Biochemist: The target is an IrrE N-terminal-like domain-containing protein from Bifidobacteriaceae: MCQNVLDWSIMLRFDSLYDEAARLGVRVEERRLSGSVCGYYYDACRLILLDEHLADHQRLCTLCHELVHAEYRDVACGIDSRFETRTRRITASRLISDVDYKLAESMYGTDVWLLSEALGVTCDVIQDYRSFLSTPVPV

The starting minibinder is: MSELEIRRVEIDEDEWIEARLQGRELTLIGEGHTIITVYRSEEAARRALRFARDIFRAIRALQ

Predicted complex (target, then binder):
Amino acid sequence: MCQNVLDWSIMLRFDSLYDEAARLGVRVEERRLSGSVCGYYYDACRLILLDEHLADHQRLCTLCHELVHAEYRDVACGIDSRFETRTRRITASRLISDVDYKLAESMYGTDVWLLSEALGVTCDVIQDYRSFLSTPVPV
Amino acid sequence: MSELEIRRVEIDEDEWIEARLQGRELTLIGEGHTIITVYRSEEAARRALRFARDIFRAIRALQ
């Protein structure tokens, strides 16, 4: 049940990202890429390529990340390190709801790896959620 | 937080691109061609920066 629920959650989020790609006029293809590459976004063609050997949660996070770049047209603007920070924050916010995070934390604790498994995202997305989106504890 | 590194890279006579490296991401910017690549690690992205010319030329040739 829990693993099947996670699989359904990943599928629903992935379907949503494909819908967003279509809305943005961005094609998404899976291909064999270099072993060190998760994905490419090629702005001239509005094309995202994803490595066909990505695990589902890696593929979800990579697609979301590249779509944020495509949406904000980061490639056409000046140089600013805040573009990557914005992309990471938006990716985490789109892939992790506050409710789902609190539930996962109550069930599995605060271990980044366990939370990444529970929420179907990569560990770096969990870390980004904590860094950018966690509510500060009141003093 | 990963620092942004920016480098100009000559790819052909009098033709240059900008390579931006930040975290696991390498962005290659040339006239009419922008490519944003997410790598599995920061080390992989940094290694790819050393081959930015070859990477850019290969991807452009696919057009």
């Amino acid at each position: 049940m829990c693993q099947n629920v996670l699989d359904w959650s990943i599928m629903l989020r992935f379907d949503s990202l494909y819908d967003e790609a279509a809305r943005l006029g961005v094609r998404v293809e899976e291909r064999r890429l270099s072993g060190s590459v998760c994905g490419y976004y090629y702005d001239a063609c509005r094309l995202i390529l994803l490595d066909e050997h990505l695990a589902d949660h890696q593929r979800l996070c990579t697609l979301c990340h590249e779509l944020v770049h495509a949406e904000y047209r980061d490639v056409a603007c000046g140089i600013d390190s805040r573009f990557e920070t914005r992309t990471r924050r938006i990716t985490a916010s789109r892939l992790i709801s506050d409710v789902d995070y609190k539930l996962a934390e109550s069930m599995y604790g605060t271990d980044v790896w366990l939370l990444s498994e529970a929420l179907g995202v990569t560990c770096d997305v969990i870390q980004d959620y904590r860094s950018f989106l966690s509510t500060p504890v009141p003093v | 937080m990963s620092e942004l590194e920016i480098r100009r890279v000559e790819i052909d006579e009098d033709e240059w691109i900008e390579a931006r490296l930040q975290g696991r991401e390498l962005t290659l910017i040339g006239e009419g061609h922008t490519i944003i690549t997410v790598y599995r690690s920061e080390e992989a992205a940094r290694r790819a920066l050393r081959f930015a010319r070859d990477i850019f030329r290969a991807i452009r040739a696919l057009q």

Structural biologist: All structures and binding outcomes here are computed, not measured.

Biochemist: What is your verdict on mutating the binder's histidine 33 to threonine and isoleucine 36 to leucine?

Structural biologist: Unfavourable; predicted binding goes down. In the binder's fourth strand, His33 hydrogen-bonds to target Tyr42, while Ile36 pairs backbones with target Tyr41 and touches His69 and Val75. The variant cannot be placed reliably, so neither mutation can be singled out.

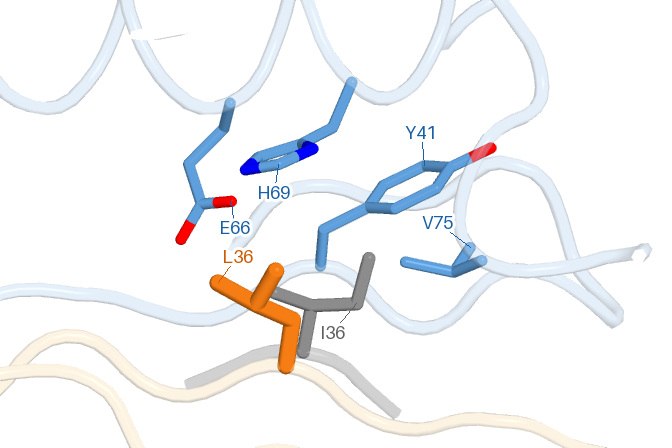
Isoleucine 36 to leucine, with the old side chain gray, the new orange, and target Tyr41, His69 and Val75 blue. In every panel, a dashed line is a polar contact in that particular model; the text goes by what most predictions agree on, which may be fewer bonds.

Biochemist: Does the variant with glutamine 22 to glutamate and threonine 37 to isoleucine retain less affinity than the start?

Structural biologist: No, it is predicted to hold far more, and both mutations are kept. Binder residue 22 still meets target Glu84, and residue 37 target Val37 and Tyr40. Isoleucine plausibly suits those hydrophobic neighbours better, though either mutation could be responsible.

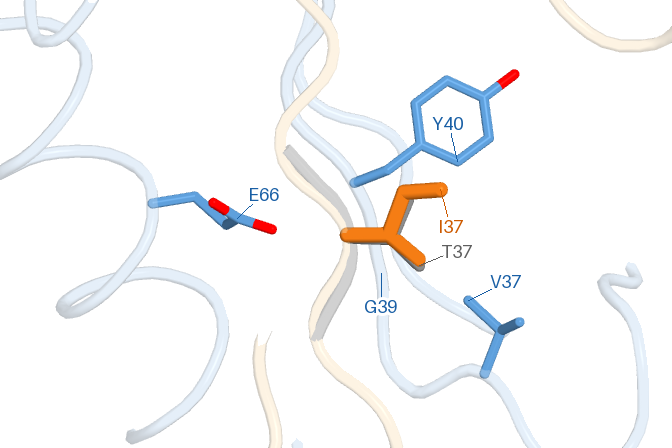
Threonine 37 to isoleucine, beside target Val37 and Tyr40.

Biochemist: In what direction, if any, would tyrosine 39 to phenylalanine move binding?

Structural biologist: Sharply downward, in the prediction. Both rings rest against the target's loop residues Ser36 and Val37, so the contacts don't explain why removing the hydroxyl costs so much.

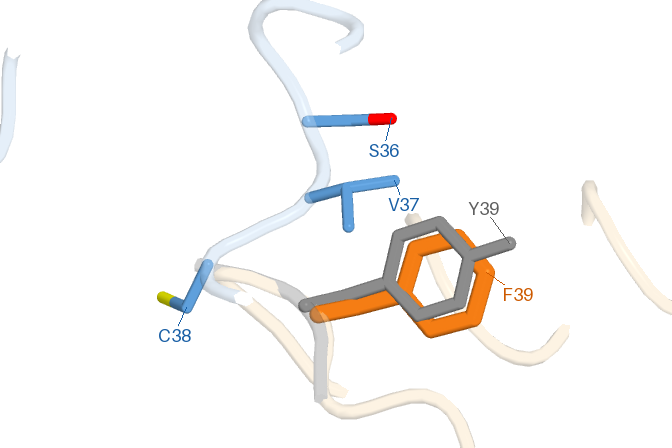
Tyrosine 39 to phenylalanine, beside target Ser36 and Val37.

Biochemist: How would you judge tyrosine 39 to glutamate with arginine 50 to glutamate?

Structural biologist: Very unfavourable; computed binding drops steeply. The binder loses its ring against target Ser36 and Val37, and reverses a charge in its helix, where Arg50 has no consistent target contact. With no dependable model of this complex, the cause stays open.

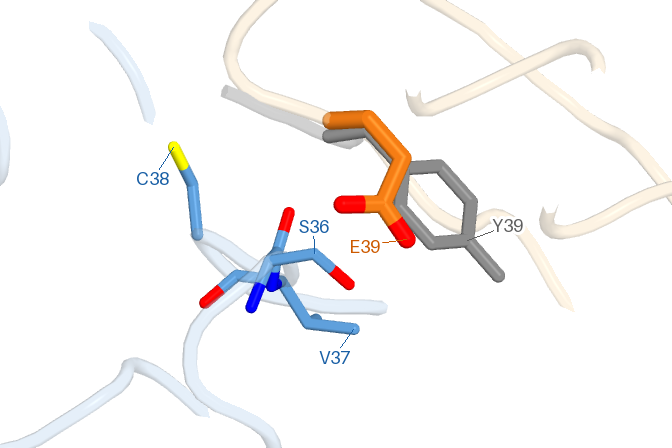
Tyrosine 39 to glutamate, overlaid on the earlier design's pose near target Ser36 and Val37.

Biochemist: Do histidine 33 to methionine and isoleucine 36 to histidine leave less affinity than the best design so far has?

Structural biologist: Yes, far less is expected. Methionine is poorly suited to replacing the hydrogen bond to target Tyr42, and histidine brings polarity beside target His69. Either might matter, but the variant's placement is uncertain.

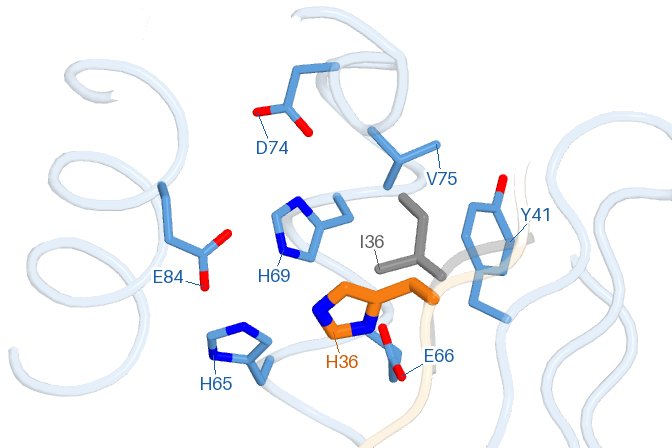
Isoleucine 36 to histidine, near target Tyr41 and His69.

Biochemist: Which way, if any, would isoleucine 59 to valine shift binding?

Structural biologist: Downward, by prediction. This binder helix residue exchanges contact with target Tyr40 for Tyr42, and binder Ile35 also loses Tyr40. Valine, one carbon smaller, probably covers that aromatic patch less well.

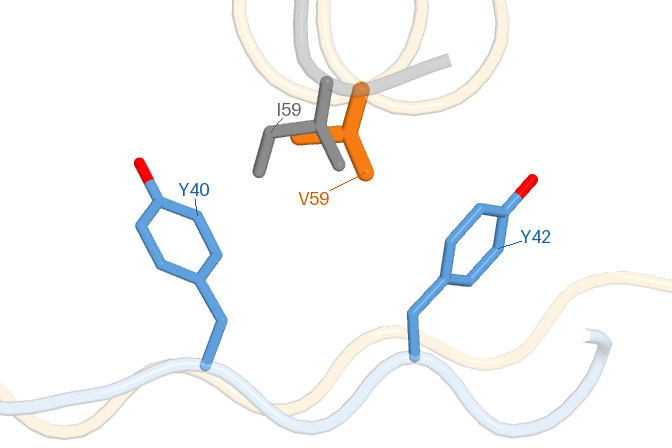
Isoleucine 59 to valine, beside target Tyr40 and Tyr42.

Biochemist: Your verdict on glutamate 25 to glutamine with arginine 40 to glutamate?

Structural biologist: Unfavourable; modelled binding falls. Binder residue 40 keeps its backbone pairing with target Ser36, but loses a salt bridge to Asp51, a hydrogen bond to Gly35 and packing against Cys38. Binder Gln25 hydrogen-bonds to target His65 and Glu84, no longer to His69. Placing an acid near Asp51 looks costly, but both mutations may contribute.

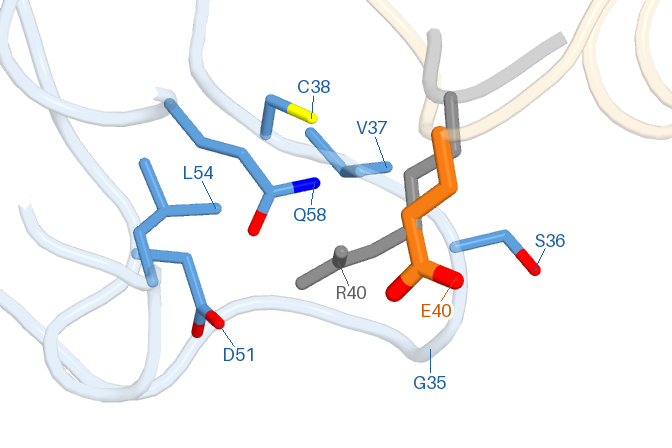
Arginine 40 to glutamate, near target Gly35, Ser36 and Asp51.

Biochemist: Does the valine 38 to tryptophan variant retain less affinity?

Structural biologist: No, predicted affinity is about the same, so valine stays. Backbone pairing with target Cys38 and Gly39 persists, and the large ring reaches target Thr62, His65 and Glu84. Binder Ile35 loses target Tyr40, however, and the added packing brings no clear benefit.

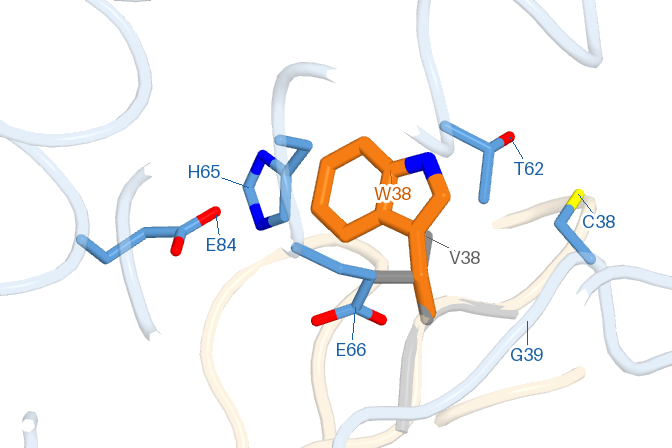
Valine 38 to tryptophan, near target Cys38, Thr62, His65 and Glu84.

Biochemist: Where would glutamate 25 to leucine with histidine 33 to tryptophan take binding?

Structural biologist: Far downward, as computed. Binder Leu25 merely touches target Glu84, giving up the hydrogen bonds to His65 and His69. Binder Trp33 lies against target Tyr42 without histidine's hydrogen bond. Packing seems a poor substitute for polar bonds at one or both sites.

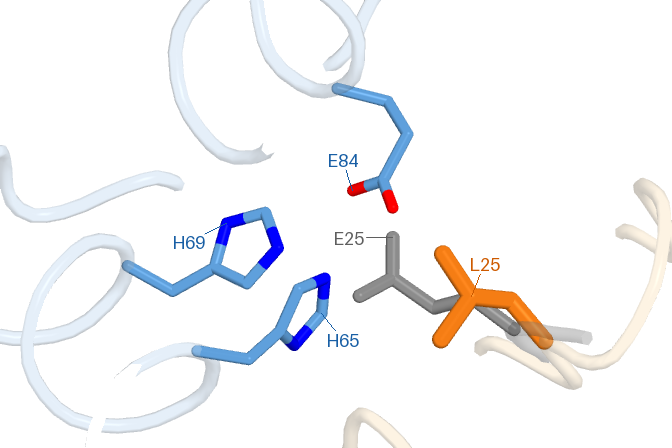
Glutamate 25 to leucine, near target His65, His69 and Glu84.

Biochemist: How do you rate isoleucine 36 to tyrosine with valine 38 to tryptophan?

Structural biologist: Favourable; predicted binding goes up, and both carry forward. Backbone pairing holds, while binder Tyr36 adds packing with target Tyr41 and Phe83 and a hydrogen bond to Asp74's backbone. Binder Trp38 reaches target Thr62 and His65. Since tryptophan alone is neutral, the gain probably needs tyrosine among those aromatic neighbours, by itself or in partnership.

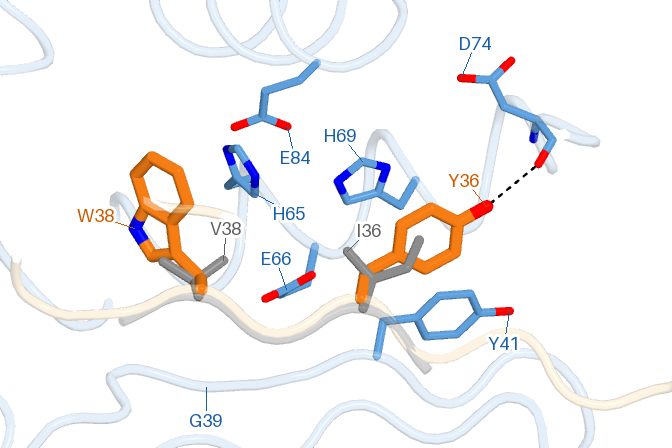
Isoleucine 36 to tyrosine and valine 38 to tryptophan, near target Tyr41, His65, His69 and Asp74.

Biochemist: Is affinity lower with glutamate 22 to lysine and alanine 44 to histidine?

Structural biologist: Yes, it is modelled as lower. In the best design so far, Glu22 forms a salt bridge with target Arg82 and a hydrogen bond with Thr85. Lysine loses both, lying against target Ser81 and Glu84. The charge reversal is a plausible cause, though binder His44 also makes fuller contact with target Ser36.

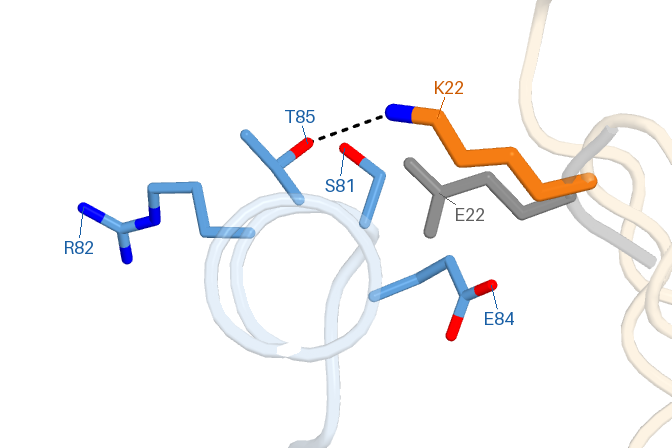
Glutamate 22 to lysine, near target Arg82, Glu84 and Thr85.

Biochemist: In what direction, if any, would serine 2 to alanine with glutamate 22 to arginine move binding?

Structural biologist: Steeply downward, the prediction says. Binder Arg22 gains a salt bridge to target Glu84 but loses Arg82 and Thr85, and binder residue 2 loses its backbone hydrogen bond to Arg82. The new charge pair apparently cannot compensate.

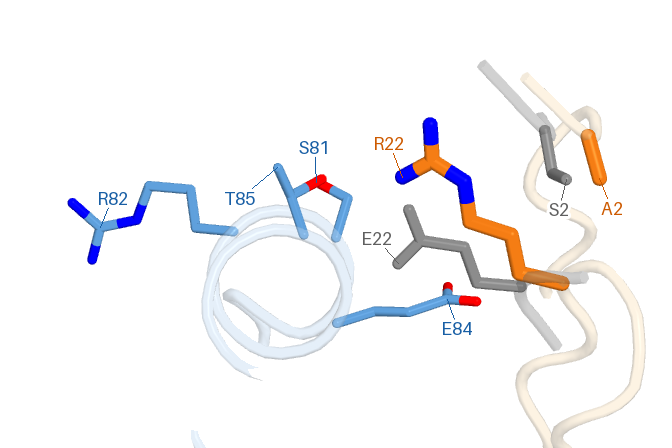
Serine 2 to alanine and glutamate 22 to arginine, near target Arg82, Glu84 and Thr85.

Biochemist: What verdict would you give tyrosine 39 to glutamate alone?

Structural biologist: Unfavourable; expected binding declines. Glutamate still touches target Ser36 and Val37, and even adds a hydrogen bond to Ser36. Perhaps a flexible, charged side chain covers this loop less well than tyrosine does.

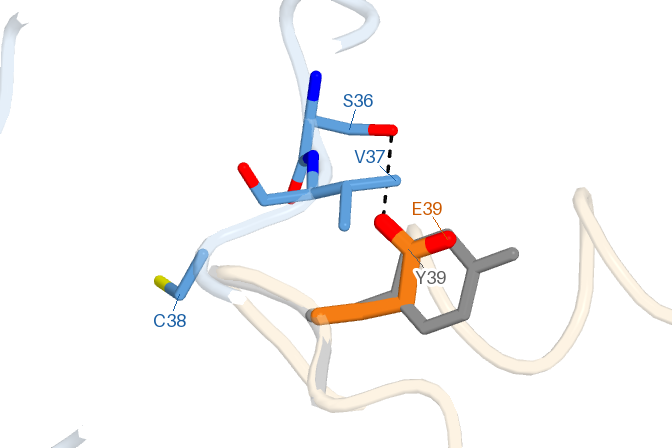
Tyrosine 39 to glutamate, beside target Ser36 and Val37.

Biochemist: Does the variant with tyrosine 36 to arginine and arginine 60 to glycine retain less affinity?

Structural biologist: Yes, far less by prediction, and no trustworthy bound arrangement emerges. Arginine removes the ring lying against target Tyr41, His69 and Phe83. Binder Arg60 only grazes target Tyr42, but glycine could destabilise the binder's helix.

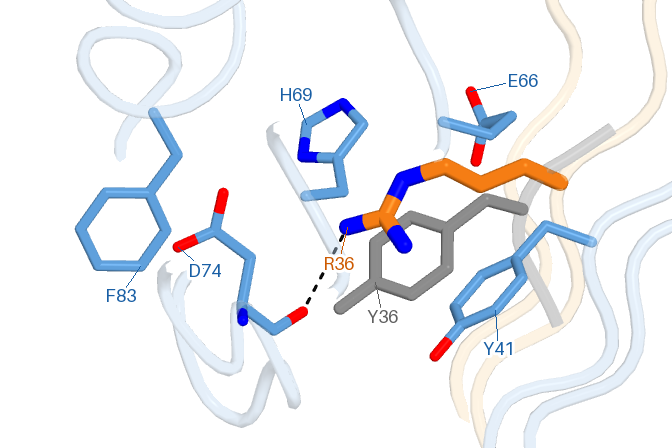
Tyrosine 36 to arginine, near target Tyr41, His69 and Phe83.

Biochemist: Which way, if any, does threonine 27 to valine move binding?

Structural biologist: Upward in the model, so it is kept. In the binder's third strand, threonine just brushes target Phe83, whereas valine sits against both Val75 and Phe83. Swapping a hydroxyl for a methyl likely suits this hydrophobic patch. Binder Leu4 and Arg20 also gain contacts there, although Tyr36 loses its bond to target Asp74.

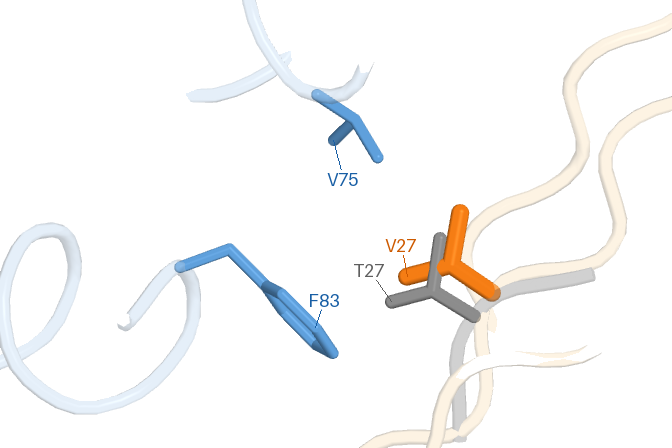
Threonine 27 to valine, beside target Val75 and Phe83.

Biochemist: How would you judge arginine 20 to lysine?

Structural biologist: Neutral; computed binding is roughly flat, and arginine stays. Lysine still touches target Phe83, and trades packing against Val75 for hydrogen bonds to the backbones of Val75 and Gly78, seemingly an even exchange.

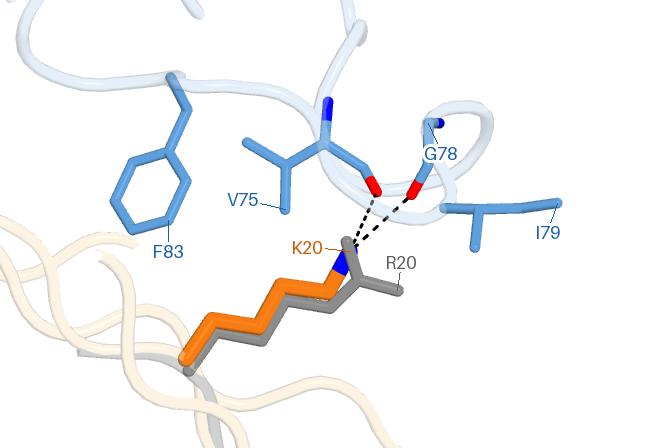
Arginine 20 to lysine, near target Val75, Gly78 and Phe83.

Biochemist: Do glycine 23 to arginine and tyrosine 36 to serine leave less affinity?

Structural biologist: Yes, much less is predicted. Binder Gly23 scarcely meets target Glu84, whereas arginine comes up against the like charge of target Arg88. Binder Ser36 keeps its backbone pairing and contact with target His69, but loses packing with Tyr41 and Val75. Repulsion and lost packing could both contribute.

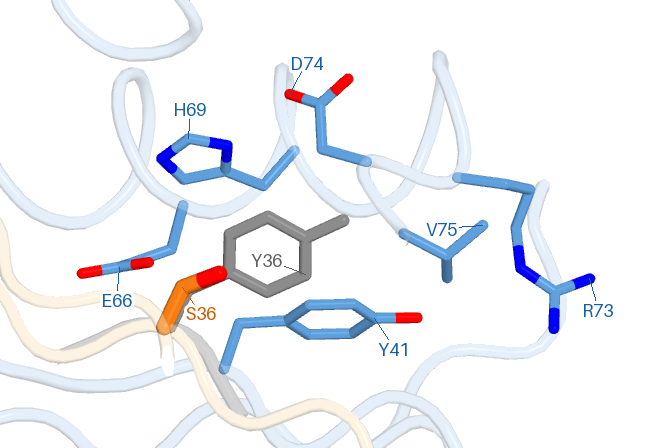
Tyrosine 36 to serine, near target Tyr41, His69 and Val75.

Biochemist: Which design is best overall?

Structural biologist: The one carrying Glu22, Val27, Tyr36, Ile37 and Trp38, predicted to bind far better than the start: MSELEIRRVEIDEDEWIEARLEGRELVLIGEGHTIYIWYRSEEAARRALRFARDIFRAIRALQ

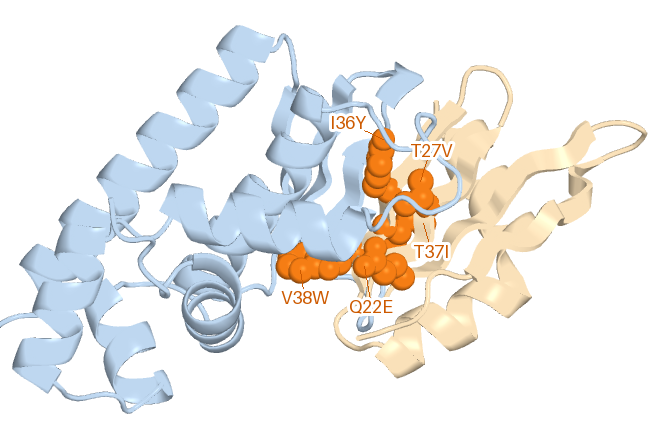
The final complex, with the target pale blue, the binder pale orange and side chains differing from the start as orange spheres.

Biochemist: What does this target want from a binder?

Structural biologist: The predictions favour a binder whose residues 34 to 40 pair backbones with the target between Ser36 and Asp43. Along that stretch they favour Tyr36 among the target's aromatic rings, hydrophobic Ile37, tyrosine specifically at 39, and Arg40 facing target Asp51. Position 38 accommodates valine or tryptophan.

Around it, they favour hydrophobic Val27 against target Val75 and Phe83, and Ile59 over target Tyr40 and Tyr42. The preferred polar partners are Glu22 near target Arg82 and Thr85, Glu25 for target His65 and His69, and His33 for target Tyr42. The preferences at 22, 25, 33, 36, 37 and 40 rest on paired mutations, so they are less certain.

With the same caution, the predictions argue against positive charge at binder positions 22 or 23, an acid at 39 or 40, smaller side chains at 36 or 59, and trading the hydrogen bonds at 25 and 33 for hydrophobic bulk.